# Editing a minibinder against a Skp-like protein

The target is a Skp-like protein, named for a family of bacterial chaperones. Its binding site runs along helices, mixing leucines and aromatic rings with charged and polar side chains.

Target sequence: MRKFTQFVLITAAIMAAPSAFAEMKIAVLNYQMALLESDAAKQYAVDAEKKFGPQLNKLKNLERDAKALQDKLVSNGSKMSQGDREKAELDFKQKARDFQFQSKELNESKAAADRDMLKKLKPKLDQAVEETIKKGGYDMVIERGAVVDVKPQYDITRQVIERMNQLR

The starting binder, 68 residues long: MTLKEYFKENPKELQKKIEIIGEIIDKLEPGSGKYFFFQEILFELKSISVKNVSSSSSFAIALKEFLQ

A model of the two together, with the target as the first chain:
């Protein structure tokens, strides 16, 4: 009688187990939006404008001045003395070289600054995602770009942004 | 799609064109019509590159590349 009773109880437990796997709780996250809409990313955009604005203005002035010399050489070059033409050609070459050099410096400096900011923000974003998943009891997160549409209750992008803004 | 829009989304292609135009200019007689023609093209490409870097969208593009 004991062996028969143990067999029935074990069988009933096995038959009950499948219902425990009925549903996964899935979240959808726009990872890029969560980072870019954070307060830290917005402040970085403001700070970058202030930091790189002067270099951009210098490039604008160099471009203007080089084009003016180019226009002078194209339209009036045959009327200029040899000395004046040679000076204008040298000035143009110097401004064009300066523009190229400063353009490269700006591009490299901005790329480095962007990369440094991403290295700082990614760990905070990953922490905010992890905590939001735990709080909501989600089993899986799918990138928003991988889904055609989703009900708002599954989209955790705003909760992740809010949590990211609370860190530090 | 405009040329400016194409190079905004393809910054590596923009840098390739800048390098090619620079090499062409290096082989041309300074002060020649061809020299100034290619200098105008180079200034336009460099202007696009600077505008792309200074826009708020450059960080979004950098993020896409970082995640790849």

Every structure and binding change here comes from computation, not measurement. Each trial edits the best design so far, called the parent.

## 1. F59H

Q: The binder's Phe59 sits on helix 4, against target Leu35, Leu36, Tyr44, Asp114, Met117 and Leu118. Is F59H predicted to be affinity-enhancing, affinity-reducing or neutral?

A: Affinity-reducing, in the prediction, and no reliable pose emerges. Histidine is still a ring, but its polar nitrogens probably suit this largely greasy pocket poorly.

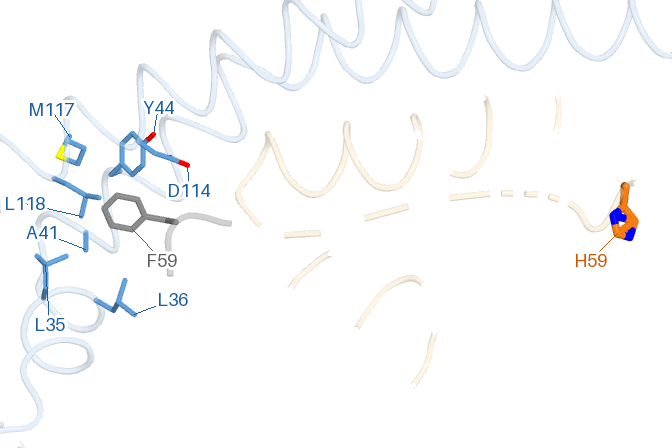
F59H overlaid on the parent's pose near target Leu35, Tyr44 and Leu118, with the old side chain gray, the new one orange and target residues blue. Only one of the repeated predictions is pictured each time, with dashes for its possible hydrogen bonds; the discussion ignores those that don't recur across predictions.

## 2. D26E and A60K

Q: The binder's Asp26, on helix 2, has no lasting target contact. Its Ala60, on helix 4, touches target Leu36 and hydrogen-bonds through the backbone to Gln32. Do D26E and A60K compromise binding?

A: No, predicted binding is intact. Glu26 finds no steady partner either, while Lys60 keeps the Leu36 contact without the hydrogen bond.

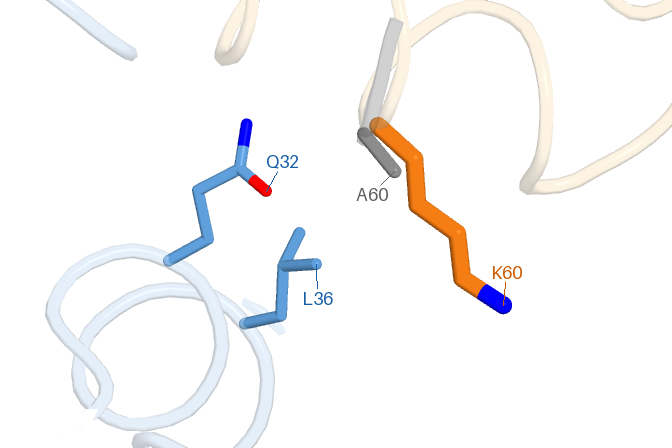
A60K beside target Gln32 and Leu36.

## 3. F36Q

Q: On helix 3, the binder's Phe36 rests against target Gln70, Leu73, Val74 and Phe92, with a backbone hydrogen bond to Gln70. Does F36Q reduce affinity?

A: No, computed affinity stays about level. Gln36 makes no lasting contact, and the binder's Phe43 loses target Ala96. The old ring seems dispensable, though its contacts give no hint why.

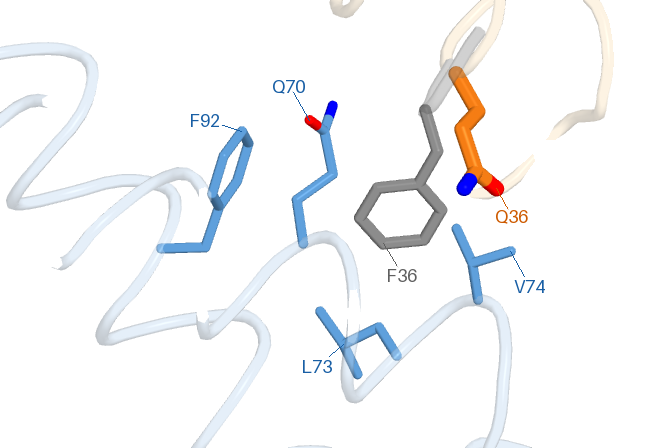
F36Q with target Gln70, Leu73, Val74 and Phe92.

## 4. D26E

Q: The binder's Asp26 has no regular partner on the target. Should I prioritize D26E alone when choosing binders to make?

A: No particular reason; predicted binding is essentially unchanged. Glutamate carries the same charge a little farther out and still makes no steady contact.

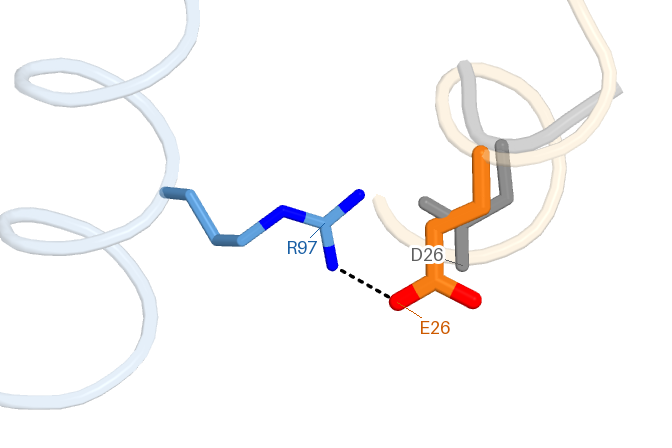
D26E near target Arg97, with the old binder overlaid on the new pose.

## 5. A60K

Q: The binder's Ala60 meets target Leu36 and bonds to Gln32. Would it bind better or worse after A60K alone?

A: Neither; binding is expected to be similar. Lys60 again keeps Leu36 and drops the hydrogen bond, suggesting that this bond matters little.

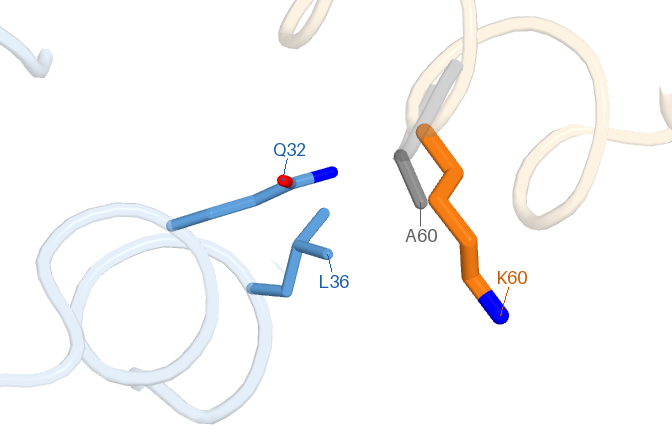
A60K with target Gln32 and Leu36.

## 6. V53L and S58G

Q: The binder's Val53, on helix 3, contacts target Leu106, Asn107 and Lys110. Its Ser58, on helix 4, hydrogen-bonds to Lys110. If we make V53L and S58G, do we lose affinity?

A: Yes, predicted affinity falls, and the pose becomes uncertain. Glycine removes a hydroxyl and may loosen the helix, while leucine adds bulk. This trial cannot separate their effects.

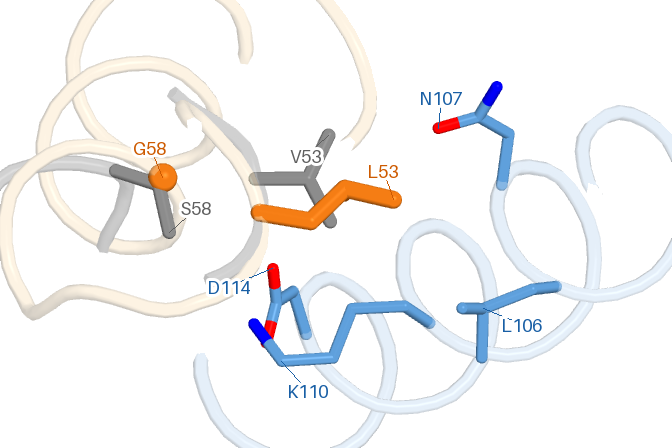
V53L and S58G near target Leu106, Asn107, Lys110 and Asp114.

## 7. P30L, Q39M and F59L

Q: The binder's loop residue Pro30 grazes target Lys93, its Gln39 on helix 3 touches Phe92, and its Phe59 fills the pocket by Tyr44. Are P30L, Q39M and F59L together enhancing, reducing or neutral?

A: Neutral for predicted affinity. Leu30 settles against Lys93 and Met39 keeps Phe92. The binder's Leu59 holds target Leu36, Tyr44, Asp114 and Leu118 but not Leu35 or Met117. Nearby, binder Ala60 loses its Gln32 bond and Leu63 loses Leu36. A sizeable nonpolar side chain apparently suffices at 59, at least in this combination.

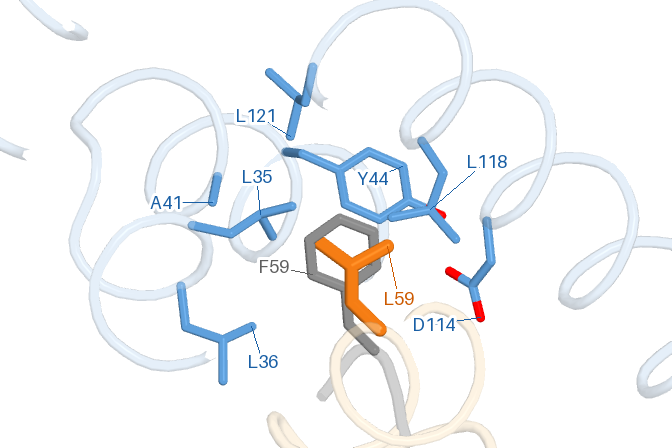
F59L among target Leu36, Tyr44, Asp114 and Leu118.

## 8. F36S and F59N

Q: The binder's Phe36 lies by target Val74 and Phe92, and its Phe59 by Tyr44 and Leu118. Do F36S and F59N compromise binding?

A: Yes, predicted binding is badly compromised, with no dependable pose. Since position 36 tolerated glutamine and 59 fared poorly with histidine, the polar Asn59 is the likelier cause.

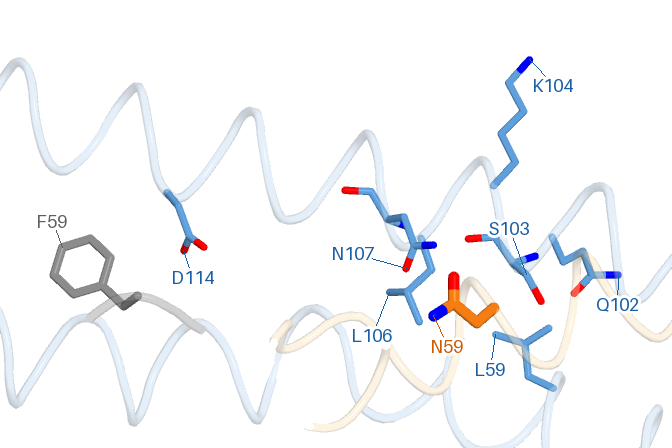
F59N overlaid on the parent's pose, with target Leu106, Asn107 and Asp114 among the residues drawn.

## 9. L63I and F66M

Q: On helix 4, the binder's Leu63 contacts target Gln32, Leu35, Leu36 and Leu118, and its Phe66 contacts Leu118, Lys119 and Lys122. Do L63I and F66M reduce affinity?

A: No, they leave modelled affinity much as it is. Ile63 keeps the same partners, Met66 gives up Lys119, and the binder's Phe59 trades target Leu35 for Leu121. Both replacements remain hydrophobic, which probably preserves the packing.

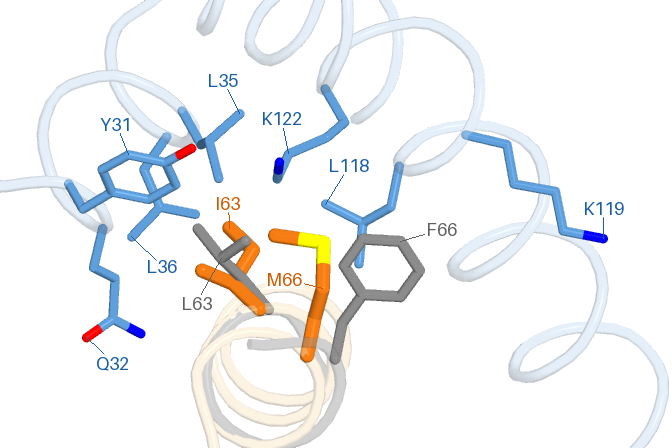
L63I and F66M near target Leu35, Leu36, Leu118 and Lys122.

## 10. Y35F, Q39H and K64L

Q: The binder's Tyr35 and Gln39, on helix 3, lean on target Phe92, and its Lys64, on helix 4, touches Gln32. Should I prioritize Y35F, Q39H and K64L together?

A: No, deprioritize them; predicted binding falls and the placement is unreliable. The set removes a hydroxyl, swaps a flexible amide for a ring and deletes a charge. Any of these could be responsible.

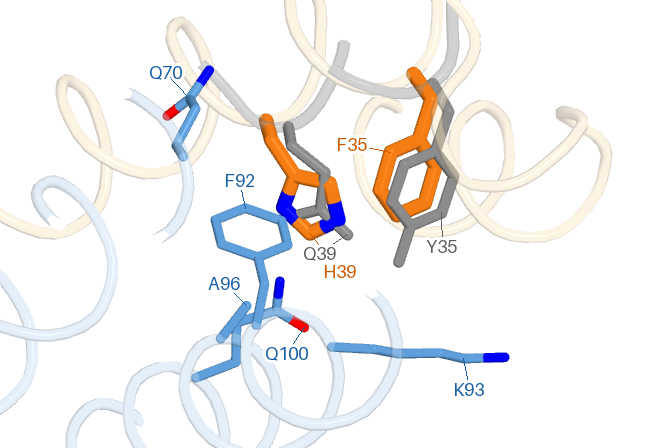
Q39H and Y35F near target Gln70, Phe92 and Lys93.

## 11. F59V and L67W

Q: The binder's Phe59 occupies the pocket by target Tyr44, and its Leu67, farther along helix 4, touches Tyr31. Would binding be better or worse after F59V and L67W?

A: Worse, the prediction suggests, with no settled pose. Valine may be too short to fill the pocket, or tryptophan too bulky beside Tyr31.

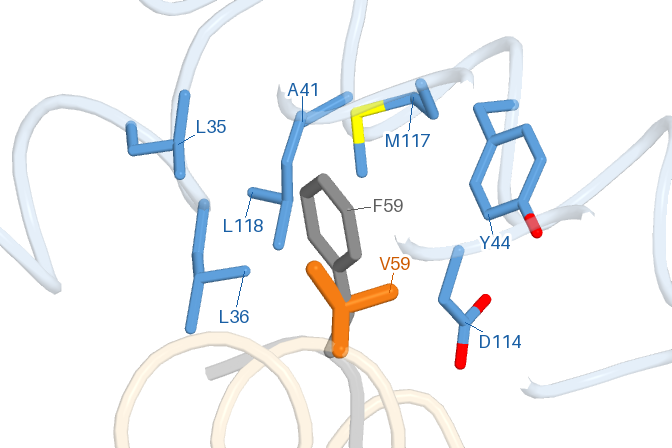
F59V among target Leu35, Leu36, Tyr44 and Leu118.

## 12. L63K and L67T

Q: The binder's Leu63 lies against target Gln32, Leu35, Leu36 and Leu118, and its Leu67 against Tyr31. If we make L63K and L67T, do we lose affinity?

A: Yes, predicted affinity falls sharply, and no convincing pose remains. A charge among leucines is probably costly, and threonine offers Tyr31 less nonpolar surface. Their separate shares are unknown.

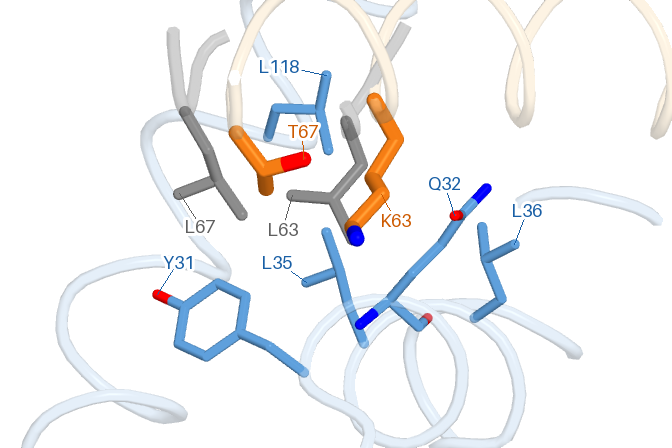
L63K and L67T near target Tyr31, Leu35, Leu36 and Leu118.

## 13. L42M and F43Y

Q: On helix 3, the binder's Leu42 touches target Gln100, and its Phe43 nestles among Ala66, Phe92, Ala96 and Phe99. Are L42M and F43Y enhancing, reducing or neutral?

A: Affinity-reducing, as modelled, and the pose is in doubt. Tyrosine's hydroxyl may lack a partner in that nonpolar patch, although methionine could also contribute.

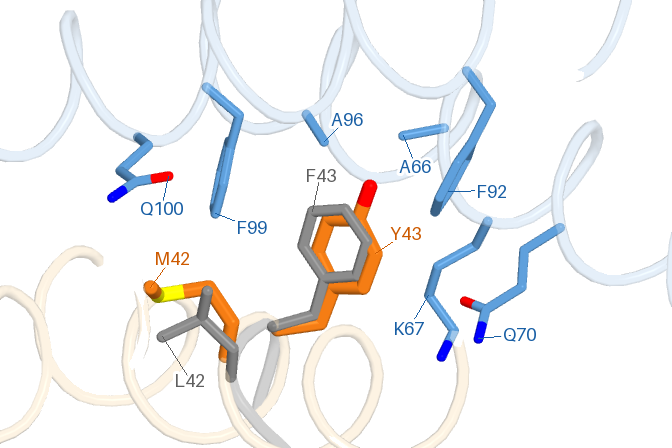
F43Y and L42M near target Ala66, Phe92, Phe99 and Gln100.

## 14. F36K, K46F and L63A

Q: The binder's Phe36 lies by target Val74 and Phe92, its Lys46 on helix 3 touches Phe99 and Gln100, and its Leu63 meets the leucines around Leu36. Do F36K, K46F and L63A compromise binding?

A: They don't; they greatly strengthen predicted binding, and this becomes the parent. Phe46 lies against target Glu63, Ala96 and Phe99, while Lys36 only brushes Val74 and Ala63 only skims the leucines.

Helix 2 joins in, with binder Gln15 hydrogen-bonding to target Ser103 and Ile18 touching Gln100. Binder Phe43 gives up Ala96 and Phe99, and Ser49 loses its bond to Asn107. Aromatic packing by Phe46 is a plausible source of the gain, but no variant isolates it.

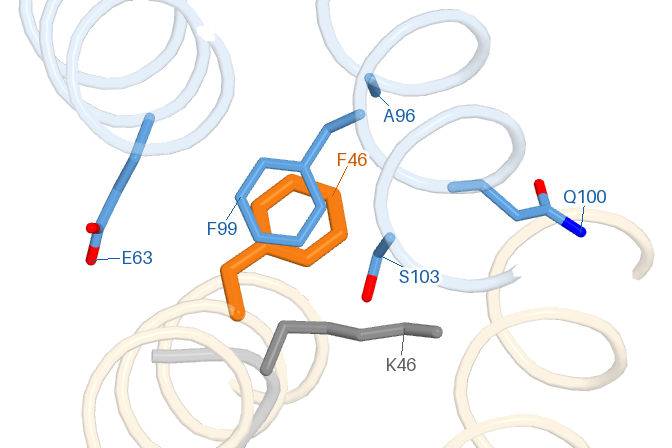
K46F with target Glu63, Ala96, Phe99 and Gln100.

## 15. V53L

Q: In this parent, the binder's Val53 touches target Leu56 and Leu106. Does V53L alone reduce affinity?

A: No, it raises predicted affinity substantially and is carried forward. Leu53 contacts target Leu106 and Asn107 and makes a backbone hydrogen bond to Lys110. The Leu56 contact goes, as does a bond from binder Ser49 to target Ser103.

Leucine's longer reach and greater preference for helices may seat this stretch better. Trial 6's decline could therefore reflect S58G, or the different parent.

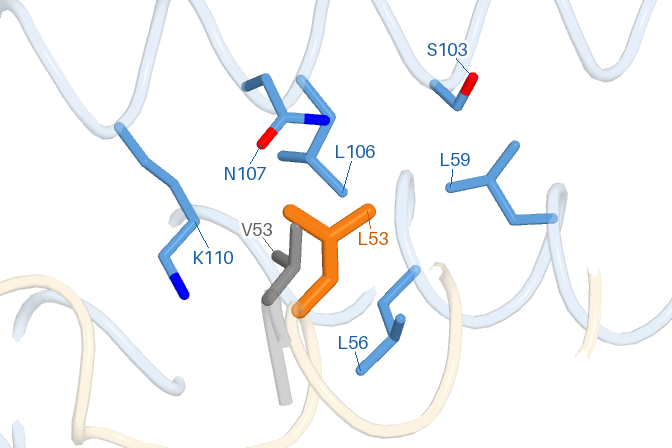
V53L among target Leu56, Leu106, Asn107 and Lys110.

## 16. L53M and F66Y

Q: The binder's Leu53 sits by target Leu106, Asn107 and Lys110, and its Phe66 by Leu118, Lys119 and Lys122. Should I prioritize L53M with F66Y?

A: No, deprioritize the pair; computed binding falls. Met53 keeps Leu106 and the Lys110 bond but exchanges Asn107 for target Leu59 and Ser103. Tyr66 retains its partners, and binder Gln15 loses a bond to the target's Lys104 backbone. Methionine's flexibility or tyrosine's polarity may be the cost; the contacts don't settle it.

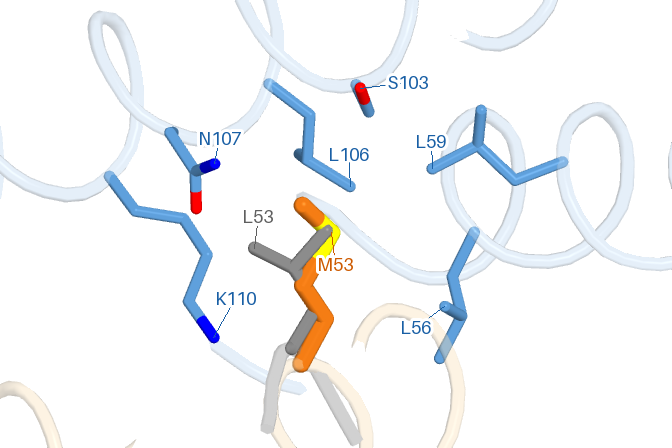
L53M near target Leu59, Ser103, Leu106 and Lys110.

## 17. I18V, E19L and E40Y

Q: The binder's Ile18 and Glu19, on helix 2, touch target Gln100, and its Glu40, on helix 3, grazes Lys67 and Gln70. Would binding be better or worse after I18V, E19L and E40Y?

A: Much worse, by prediction. Val18 still reaches Gln100, but Leu19 and Tyr40 make no lasting contact, and binder Gln15 loses its bond to target Lys104. Removing two acids facing a lysine-rich surface may weaken the attraction, though no edit is isolated.

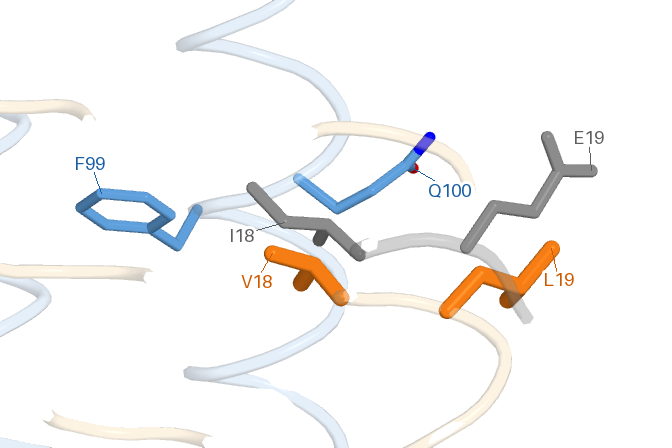
I18V and E19L beside target Phe99 and Gln100.

## 18. S55E and K64R

Q: The binder's loop residue Ser55 brushes target Lys110, and its Lys64 touches Gln32. If we make S55E and K64R, do we lose affinity?

A: No, predicted affinity is kept. Glu55 only skims Lys110 despite their opposite charges, and Arg64 takes over lysine's charge and contact.

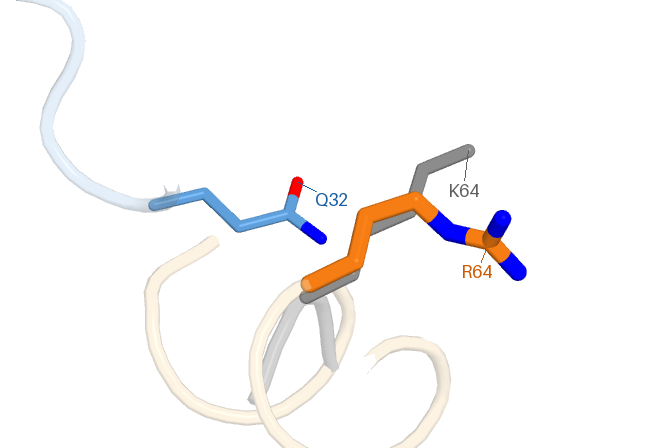
K64R beside target Gln32.

## 19. G22I and E40D

Q: The binder's Gly22, on helix 2, has no steady target contact, and its Glu40 lightly touches target Lys67 and Gln70. Are G22I and E40D enhancing, reducing or neutral?

A: Affinity-enhancing, in the prediction, so both are kept. Ile22 reaches target Ala96, Arg97 and Gln100, Asp40 hydrogen-bonds to Gln70, and binder Lys36 settles onto Val74. Isoleucine probably fills space that glycine left empty, and the shorter acid may be better placed for its bond. Either or both could explain the gain.

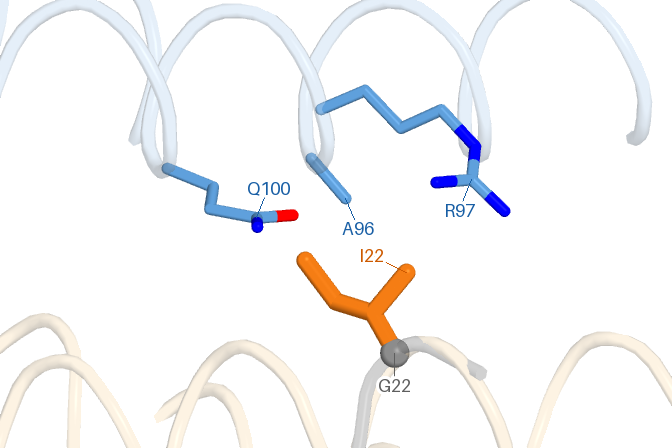
G22I with target Ala96, Arg97 and Gln100.

## What this target wants

The best design carries G22I, F36K, E40D, K46F, V53L and L63A. Its predicted binding is far better than the start's, with a confidently modelled interface.

Final sequence: MTLKEYFKENPKELQKKIEIIIEIIDKLEPGSGKYKFFQDILFELFSISVKNLSSSSSFAIAAKEFLQ

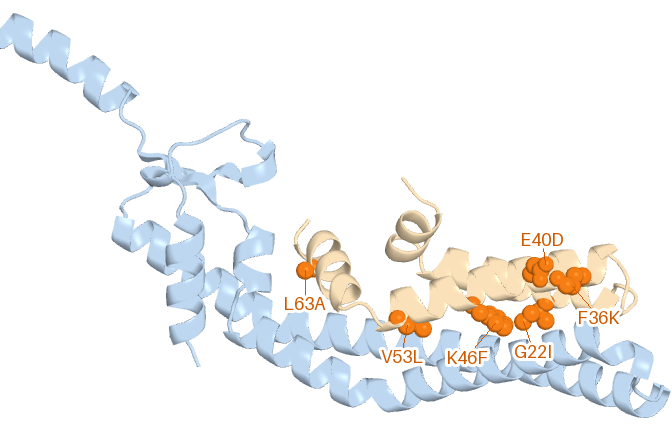
The final complex, target pale blue and binder pale orange, with side chains that differ from the start as orange spheres.

On helix 4, the predictions favor a sizeable hydrophobic side chain at binder position 59, phenylalanine or possibly leucine, in the pocket by target Leu36, Tyr44 and Leu118. Nonpolar residues at 63, 66 and 67 extend that patch, and 63 can be as small as alanine.

On helix 3, they favor leucine at 53 against target Leu106, the best-isolated gain. The best design also places phenylalanines at 43 and 46, by target Phe92 and Phe99, and aspartate at 40, by Gln70. Position 36 needs no ring.

On helix 2, the favored design packs Ile18, Glu19 and Ile22 around target Gln100. Its Gln15 hydrogen-bonds to target Ser103 and Lys104, and its Asp26 now forms a salt bridge with Arg97.

Above all, the predictions argue against polar residues at binder position 59. With less certainty, since these edits came in groups, they disfavor a charge at 63, tyrosine at 43, glycine at 58, tryptophan or threonine at 67, and removing the acids at 19 and 40.